# Fitting a nanobody to an mRNA interferase

How can a binder satisfy closely spaced positive and negative charges while also covering exposed aromatic rings and pairing with backbone groups? This is the problem posed by a site of loops and strands on an mRNA interferase from Acidobacteriota.

Target sequence: MATLVGGPPPPPQPWRGEIWFVPFPSDPPGKFERPVVVISPDTRNQHPRADTVLVVPLSTTVRSSPTHITMKPGETGLDYVCDIQAESITTIRKETLRRPRTATRRLGEAQIREIARCVVKALGFLPDGL

Starting nanobody: QVQLVESGGGLVQAGGSLRLSCAASGSTIENYVLGWYRQAPGKERELVAAINSYDETNYADSVKGRFTISRDNAKNTVYLQMNSLKPEDTAVYYCNFIRPGYYSDDSGLGNYWGKGTPVTVSS

This is the structural model for those sequences.
Amino acid sequence: MATLVGGPPPPPQPWRGEIWFVPFPSDPPGKFERPVVVISPDTRNQHPRADTVLVVPLSTTVRSSPTHITMKPGETGLDYVCDIQAESITTIRKETLRRPRTATRRLGEAQIREIARCVVKALGFLPDGL
Amino acid sequence: QVQLVESGGGLVQAGGSLRLSCAASGSTIENYVLGWYRQAPGKERELVAAINSYDETNYADSVKGRFTISRDNAKNTVYLQMNSLKPEDTAVYYCNFIRPGYYSDDSGLGNYWGKGTPVTVSS
């Protein structure tokens, strides 16, 4: 039995380590594009009934911090230096994710583990104690 | 470093048209939010038009229907087509490019401004 109801299109289903944009209301009245790394597990990211993912933002502000990871130009597919700000981990609705205009690089497992360690540091724990 | 160069300004009679261009060097702009602002003497700088990386546009009410922002990513260039110009449009026009990941709490990294191009609309 086929369902032909014209509902909204299904939300994107990202893979862990992918970089997506989240539209951000901003001043000036144009909208800033906020790049984020998807860090939630793929069982959530790819689940058809899971509406949210966990992300960490990329920022052009590069500062030494125990909870930041500095990405060299090209490591993200962006042609400039960015910091991943693990302490700014947040929940985002899948429907708000938009693909960047240019191809980006999916972060590898080692980089995802480093982000996780930085999240643990941001919570005040030793990362090896997990 | 990203550098922006505006062109296309000048003196024009009311009812006329001008096309402003702003070319970027030092980065590609496909993912950037691009905009045009203007500042008349004695007034604050105001947004005229903005276009994001998905070609969604936003215009000041005072220019809707008369001005069109567009982008050419292959040329790293944003344009402002200004039609039906009025003396009230007289200002210095600035292009603005916002890099993805820029947050306003940073000292200007990723928020790039041109030097401005003057536009004078005579009656």
């Amino acid at each position: 039995m086929a369902t032909l109801v014209g509902g909204p299109p299904p939300p994107p289903q990202p893979w862990r380590g992918e970089i997506w944009f989240v539209p951000f209301p901003s001043d000036p009245p144009g909208k800033f594009e906020r790049p984020v790394v998807v860090i939630s597990p793929d069982t959530r990211n790819q689940h058809p009934r899971a509406d949210t993912v966990l992300v960490v933002p990329l920022s052009t502000t590069v500062r030494s911090s125990p909870t930041h990871i500095t990405m060299k130009p090209g490591e993200t597919g962006l042609d400039y230096v960015c910091d991943i700000q693990a302490e700014s981990i947040t929940t985002i609705r899948k429907e708000t994710l938009r693909r960047p205009r240019t191809a980006t690089r999916r972060l590898g497992e080692a980089q995802i583990r480093e982000i996780a360690r930085c999240v643990v540091k941001a919570l005040g724990f030793l990362p090896d104690g997990l | 470093q990203v550098q922006l160069v505006e062109s296309g300004g000048g003196l024009v009679q009311a009812g006329g048209s001008l096309r402003l261009s702003c070319a970027a060097s030092g980065s590609t702009i496909e993912n950037y939010v691009l905009g045009w602002y203007r500042q008349a003497p004695g007034k604050e700088r105001e947004l005229v038009a903005a276009i994001n990386s998905y070609d969604e546009t936003n215009y000041a009410d005072s220019v809707k229907g008369r001005f069109t922002i567009s982008r050419d990513n292959a040329k790293n260039t944003v344009y402002l087509q200004m039609n039906s110009l009025k003396p009230e449009d007289t200002a210095v026009y600035y292009c603005n490019f916002i890099r993805p990941g820029y947050y306003s709490d940073d000292s200007g990294l990723g928020n790039y401004w041109g030097k401005g191009t003057p536009v004078t609309v005579s009656s």

All structures and outcomes here are computed, so statements about binding describe modelled interfaces, untested by experiment. Numbering runs sequentially along each chain, without an antibody scheme. Residues belong to the binder unless marked as the target's. Each variant is built on, and compared with, the current lead, initially the starting nanobody.

## 1. R99N and Y103H

Q: In CDR3, R99 lies against target T60 and Y80. Y103 touches target R34 and S59, hydrogen-bonding to that arginine and the target's L58 backbone. What do smaller polar residues do?

A: Predicted binding is stronger, and this variant becomes the current lead. The pose shifts. N99 hydrogen-bonds to target D79 and still touches Y80 beside it, while H103 keeps the tyrosine's contacts except the bond to target R34. Shorter side chains may allow better seating, though neither mutation can be credited alone.

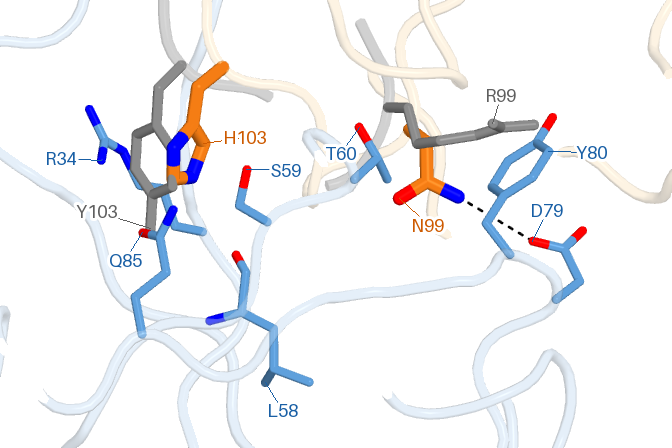
R99N and Y103H with target R34, L58, S59, T60, D79 and Y80; old side chains are gray, new ones orange and target residues blue. Only one of the repeated predictions is pictured each time, with dashes for its possible hydrogen bonds; some don't hold up in repeat predictions, and the text doesn't count them.

## 2. Y32I and I51F

Q: Y32 in CDR1 rests against target Y80 and hydrogen-bonds to it, while I51 in CDR2 grazes target F32. What if one position loses a ring and the other gains one?

A: The variant is a poorer predicted binder. Neither new residue keeps a steady contact, and V33 and A50 leave target F32. Losing tyrosine's ring and hydroxyl plausibly contributes.

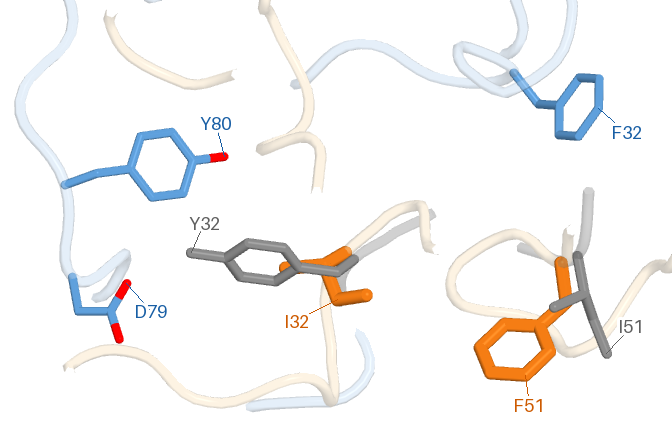
Y32I and I51F with target F32, D79 and Y80.

## 3. N31D and T57E

Q: N31 in CDR1 touches target F21 and hydrogen-bonds to target R101 and T102. T57 in CDR2 brushes target F32. How do two acids fare?

A: The calculation strongly disfavors them. D31 loses the bond to the target's T102 backbone, E57 finds no steady partner, and N52 disengages. Aspartate lacks asparagine's hydrogen-bond donor, which may explain part of the cost.

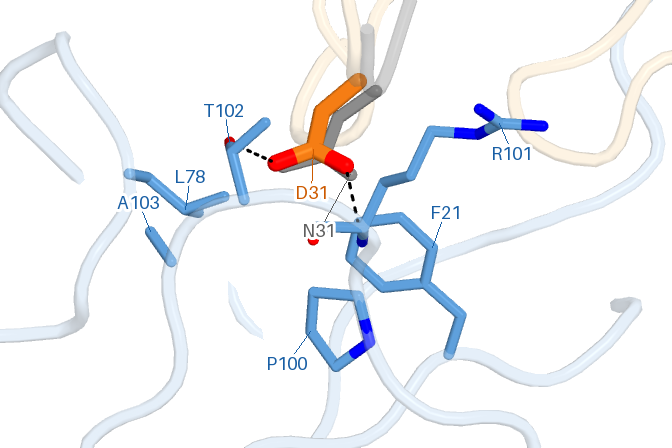
N31D with target F21, R101 and T102.

## 4. Y102F and H103Y

Q: In CDR3, Y102's backbone bonds to target K31, and H103 contacts target R34, L58 and S59. What follows from removing one hydroxyl and restoring Y103?

A: Predicted binding is much weaker. No reliable bound arrangement emerges. Since the starting design accommodates Y103, the cause is unclear.

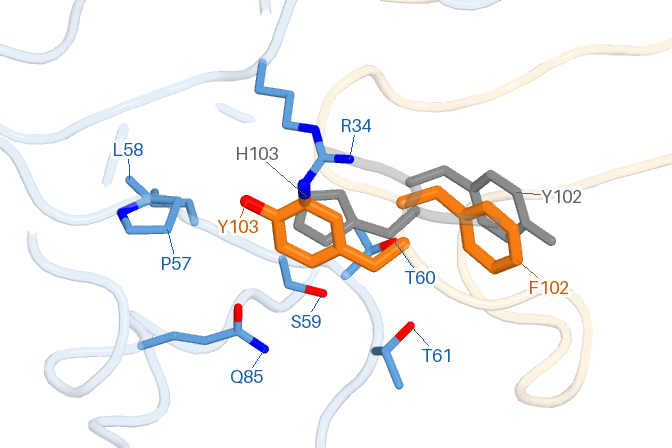
Y102F and H103Y with target R34, L58 and S59.

## 5. E56D and L109I

Q: E56 in CDR2 forms a salt bridge with target R98, and the backbone of L109 in CDR3 bonds to target T60. Do conservative mutations matter here?

A: The pair is predicted to be beneficial and is carried into the current lead. Both interactions persist, while D56 adds packing against target F32 and I109 against target T60. Elsewhere, N99 gains a hydrogen bond to target Y80 as Y112 loses one. The shorter acid and the beta-branched isoleucine may together fit more snugly.

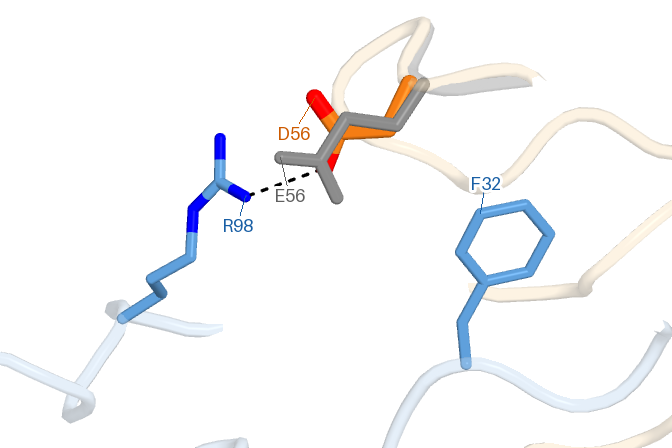
E56D with target F32 and R98.

## 6. N99R and G101F

Q: N99 touches and hydrogen-bonds to target Y80, while nearby G101 pairs backbone to backbone with target T60. What happens with larger CDR3 residues?

A: This is a far poorer predicted binder. It cannot be placed confidently on the target. The starting design accommodates R99, so suspicion falls on F101, whose ring may block the close backbone approach that glycine allows.

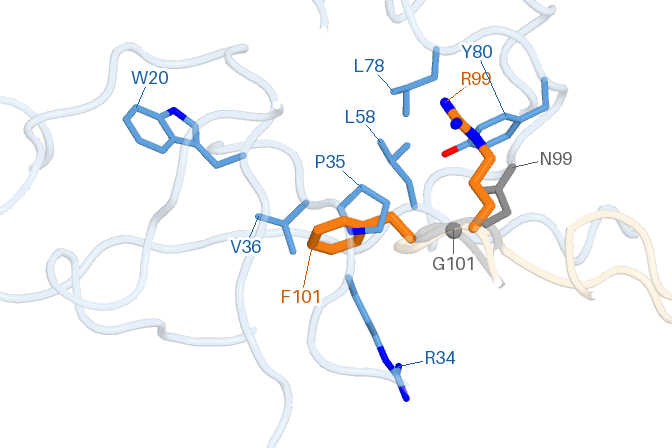
N99R and G101F, overlaid on the earlier design's pose, with target R34, P35, L58 and Y80.

## 7. Y54E and N58L

Q: In CDR2, Y54 lies against target F21, R98, R99 and R101. N58 touches target F32 and bonds to the target's P29 backbone. How do glutamate and leucine compare?

A: They are predicted to be highly deleterious. E54 forms a salt bridge with target R98 but gives up target F21 and R99, and L58 packs without the hydrogen bond. An exposed charge pair probably cannot replace broad aromatic packing and bonds to the target's backbone.

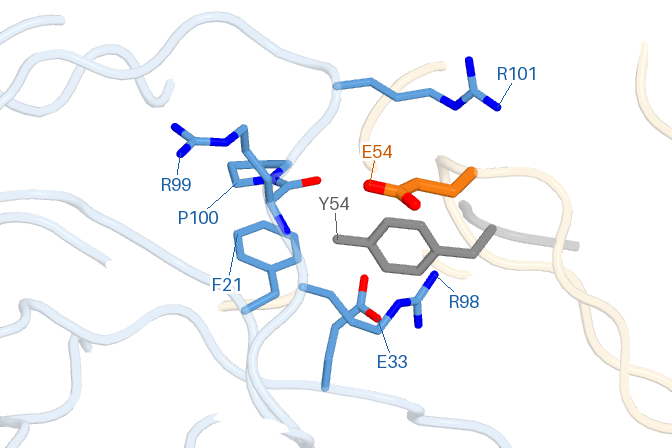
Y54E with target F21, R98, R99 and R101.

## 8. N52G and D105E

Q: N52 in CDR2 touches target F32 and hydrogen-bonds to target E33. D105 in CDR3 pairs with target R34. What if one side chain goes and the other lengthens?

A: Predicted binding is far weaker. G52 only skims target F32. E105 keeps the salt bridge but approaches target D27, so lost contacts and charge repulsion may both contribute.

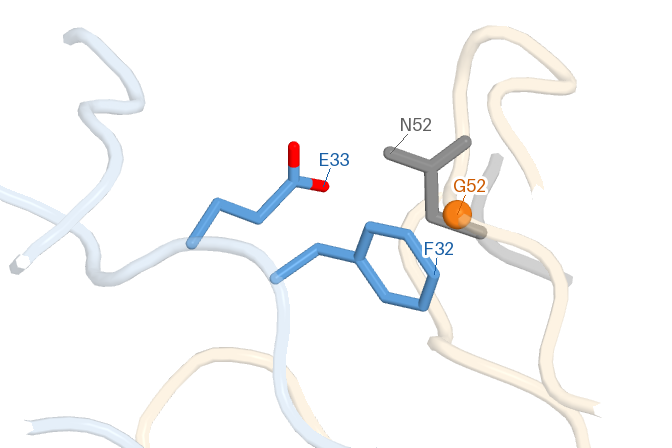
N52G with target F32 and E33.

## 9. I51P and D105F

Q: I51 hardly reaches target F32, whereas D105 forms a salt bridge with target R34. What do proline and phenylalanine bring?

A: The variant is heavily disfavored by the calculation. Its placement is uncertain. Proline might distort the strand entering CDR2, and phenylalanine cannot form a salt bridge.

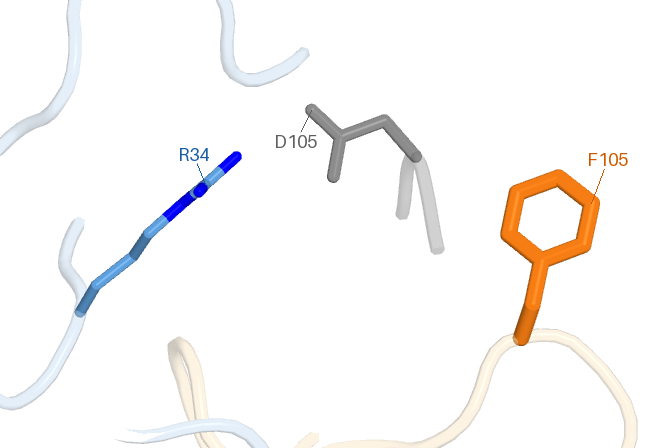
D105F, overlaid on the earlier design's pose, with target R34.

## 10. E30I and N99R

Q: E30 in CDR1 lies against target R101 and T102, and N99 bonds to target Y80. How does isoleucine fare alongside the original R99?

A: The result is a much poorer predicted binder. I30 retains the packing, while R99 touches target T60 and Y80 without the hydrogen bond. S27 also loses its bond to target D79. A thinner polar network is a plausible cause, as is removing an acid near target R101.

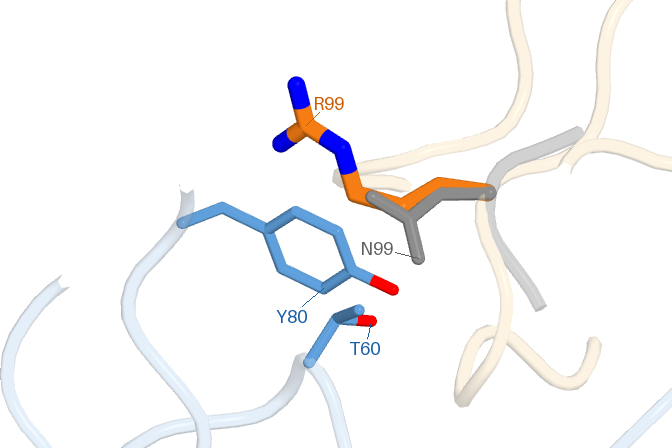
N99R with target T60 and Y80.

## 11. P100A and I109L

Q: In CDR3, P100 touches target F21 and bonds through its backbone to target K31, while I109 contacts target T60. What do alanine and leucine do?

A: Predicted binding is sharply weaker. No dependable complex is found. Earlier designs accommodate L109, so losing proline's constraint on the loop is the likelier cause.

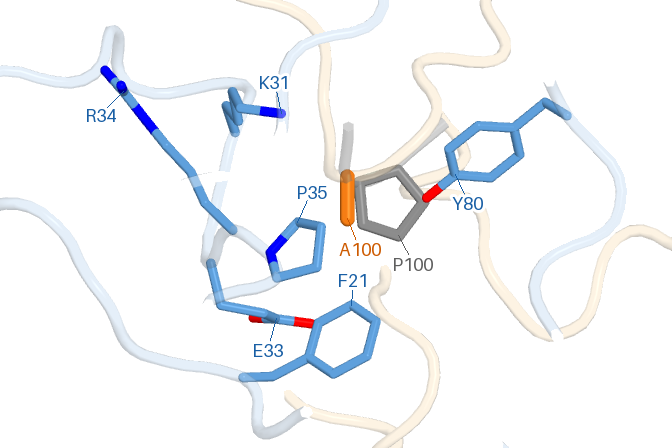
P100A with target F21, K31, P35 and Y80.

## 12. I51L and S107D

Q: I51 sits at the edge of target F32, and the backbone of S107 in CDR3 bonds to target T61. How are an isomer and an acid received?

A: The calculation disfavors them by a wide margin. L51 remains peripheral, D107 loses the hydrogen bond, and N31 loses its bonds to the target's backbone. These scattered changes suggest altered loop seating, without showing which mutation causes it.

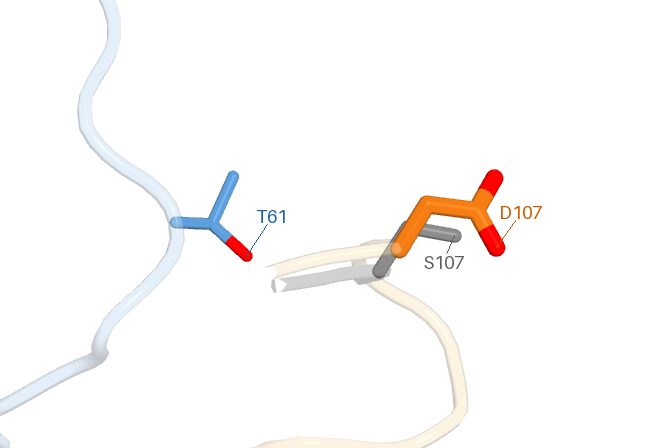
S107D with target T61.

## 13. S53Y and D105Y

Q: The backbone of S53 in CDR2 bonds to target R101, and D105 pairs with target R34. What if both become tyrosine?

A: The mutations are predicted to be severely deleterious. There is no trustworthy pose to inspect, but crowding at position 53 and the lost charge at 105 are both plausible causes.

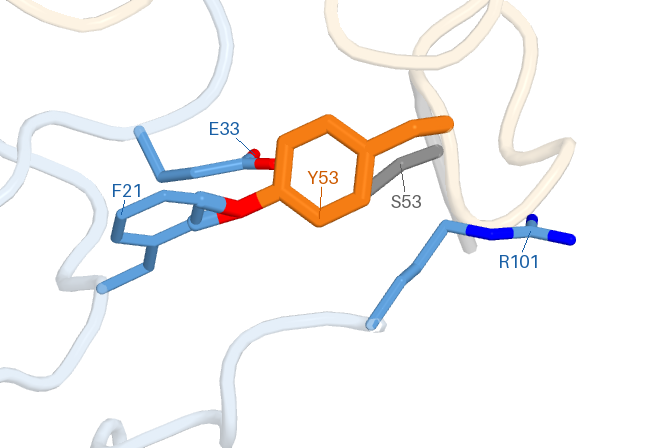
S53Y with target F21, E33 and R101.

## 14. I98Q and H103L

Q: In CDR3, I98 leans on target K31, and H103 now hydrogen-bonds to both target R34 and the target's L58 backbone. What does swapping polar and nonpolar character do?

A: Predicted binding is much weaker. Q98 scarcely reaches target K31. L103 still touches target R34 and S59 but forms neither hydrogen bond, and D105's salt bridge disappears. Packing alone seems insufficient in this polar patch.

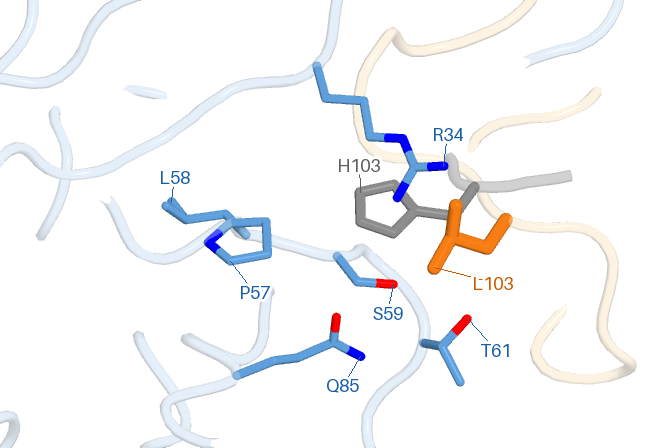
H103L with target R34, L58 and S59.

## 15. T57Y and I98Y

Q: T57 lightly contacts target F32, and I98 rests against target K31. How do aromatic rings suit this target loop?

A: They make a far poorer predicted binder. Both tyrosines only graze the loop, and N99 loses its bond to target Y80. The added bulk apparently unsettles existing contacts without packing well itself.

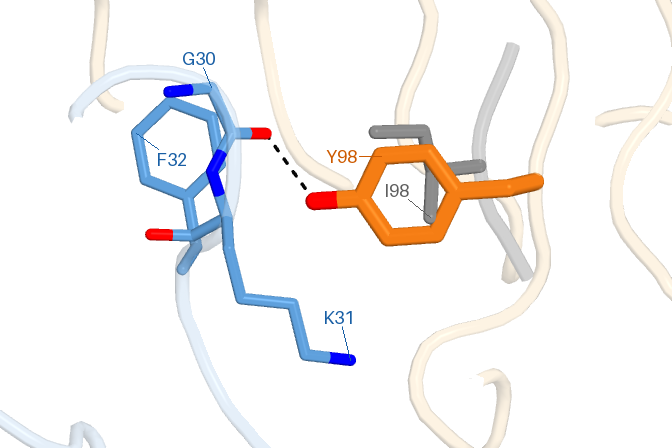
I98Y with target G30, K31 and F32.

## 16. V33Y and D56M

Q: V33 in CDR1 touches target K31 and F32. D56 touches the same ring and pairs with target R98. What comes of larger, uncharged replacements?

A: The variant is strongly disfavored by the calculation. No convincing binding mode appears. Tyrosine may overfill valine's space, and methionine cannot keep the salt bridge.

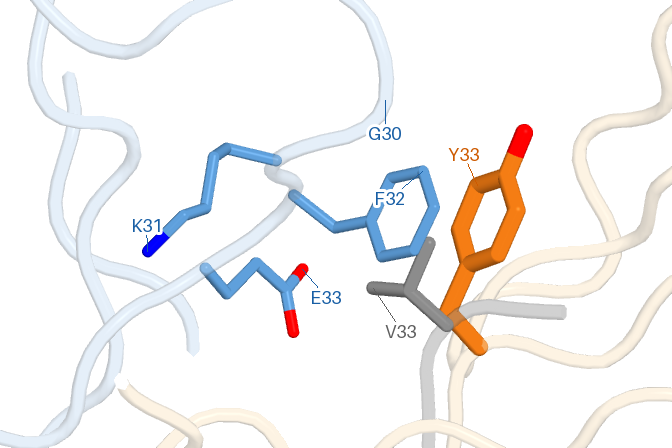
V33Y with target K31, F32 and E33.

## What the target wants

Variant 5 is the best overall. It carries E56D, R99N, Y103H and L109I, and its predicted binding is far stronger than that of the starting nanobody.

Final sequence: QVQLVESGGGLVQAGGSLRLSCAASGSTIENYVLGWYRQAPGKERELVAAINSYDDTNYADSVKGRFTISRDNAKNTVYLQMNSLKPEDTAVYYCNFINPGYHSDDSGIGNYWGKGTPVTVSS

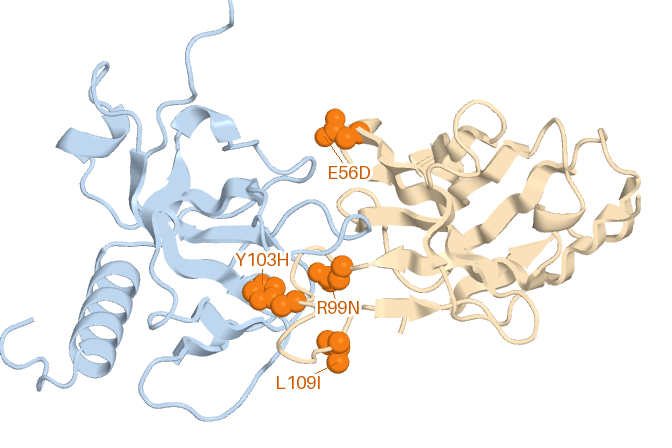
The final complex, with the target pale blue, the binder pale orange and side chains that differ from the start as orange spheres.

Because the mutations come in pairs, preferences at single positions are inferences. Around target F21 and R98 to T102, the predictions favor an amide at binder position 31, an aromatic ring at 54 and a short acid at 56. Along target K31 to E33, they favor aliphatic V33 and I98 beside the hydrogen-bonding N52.

In CDR3, they favor N99 against target Y80, followed by a rigid P100 and a minimal G101. Polar H103 and acidic D105 meet target R34, while D106 to I109 hold target T60 and T61, largely through the binder's backbone.

The predictions argue against bulky rings at binder positions 33, 53, 98 and 101, and against trading hydrogen bonds or salt bridges for hydrophobic surface. They favor compact side chains that keep their polar partners and let the backbones approach.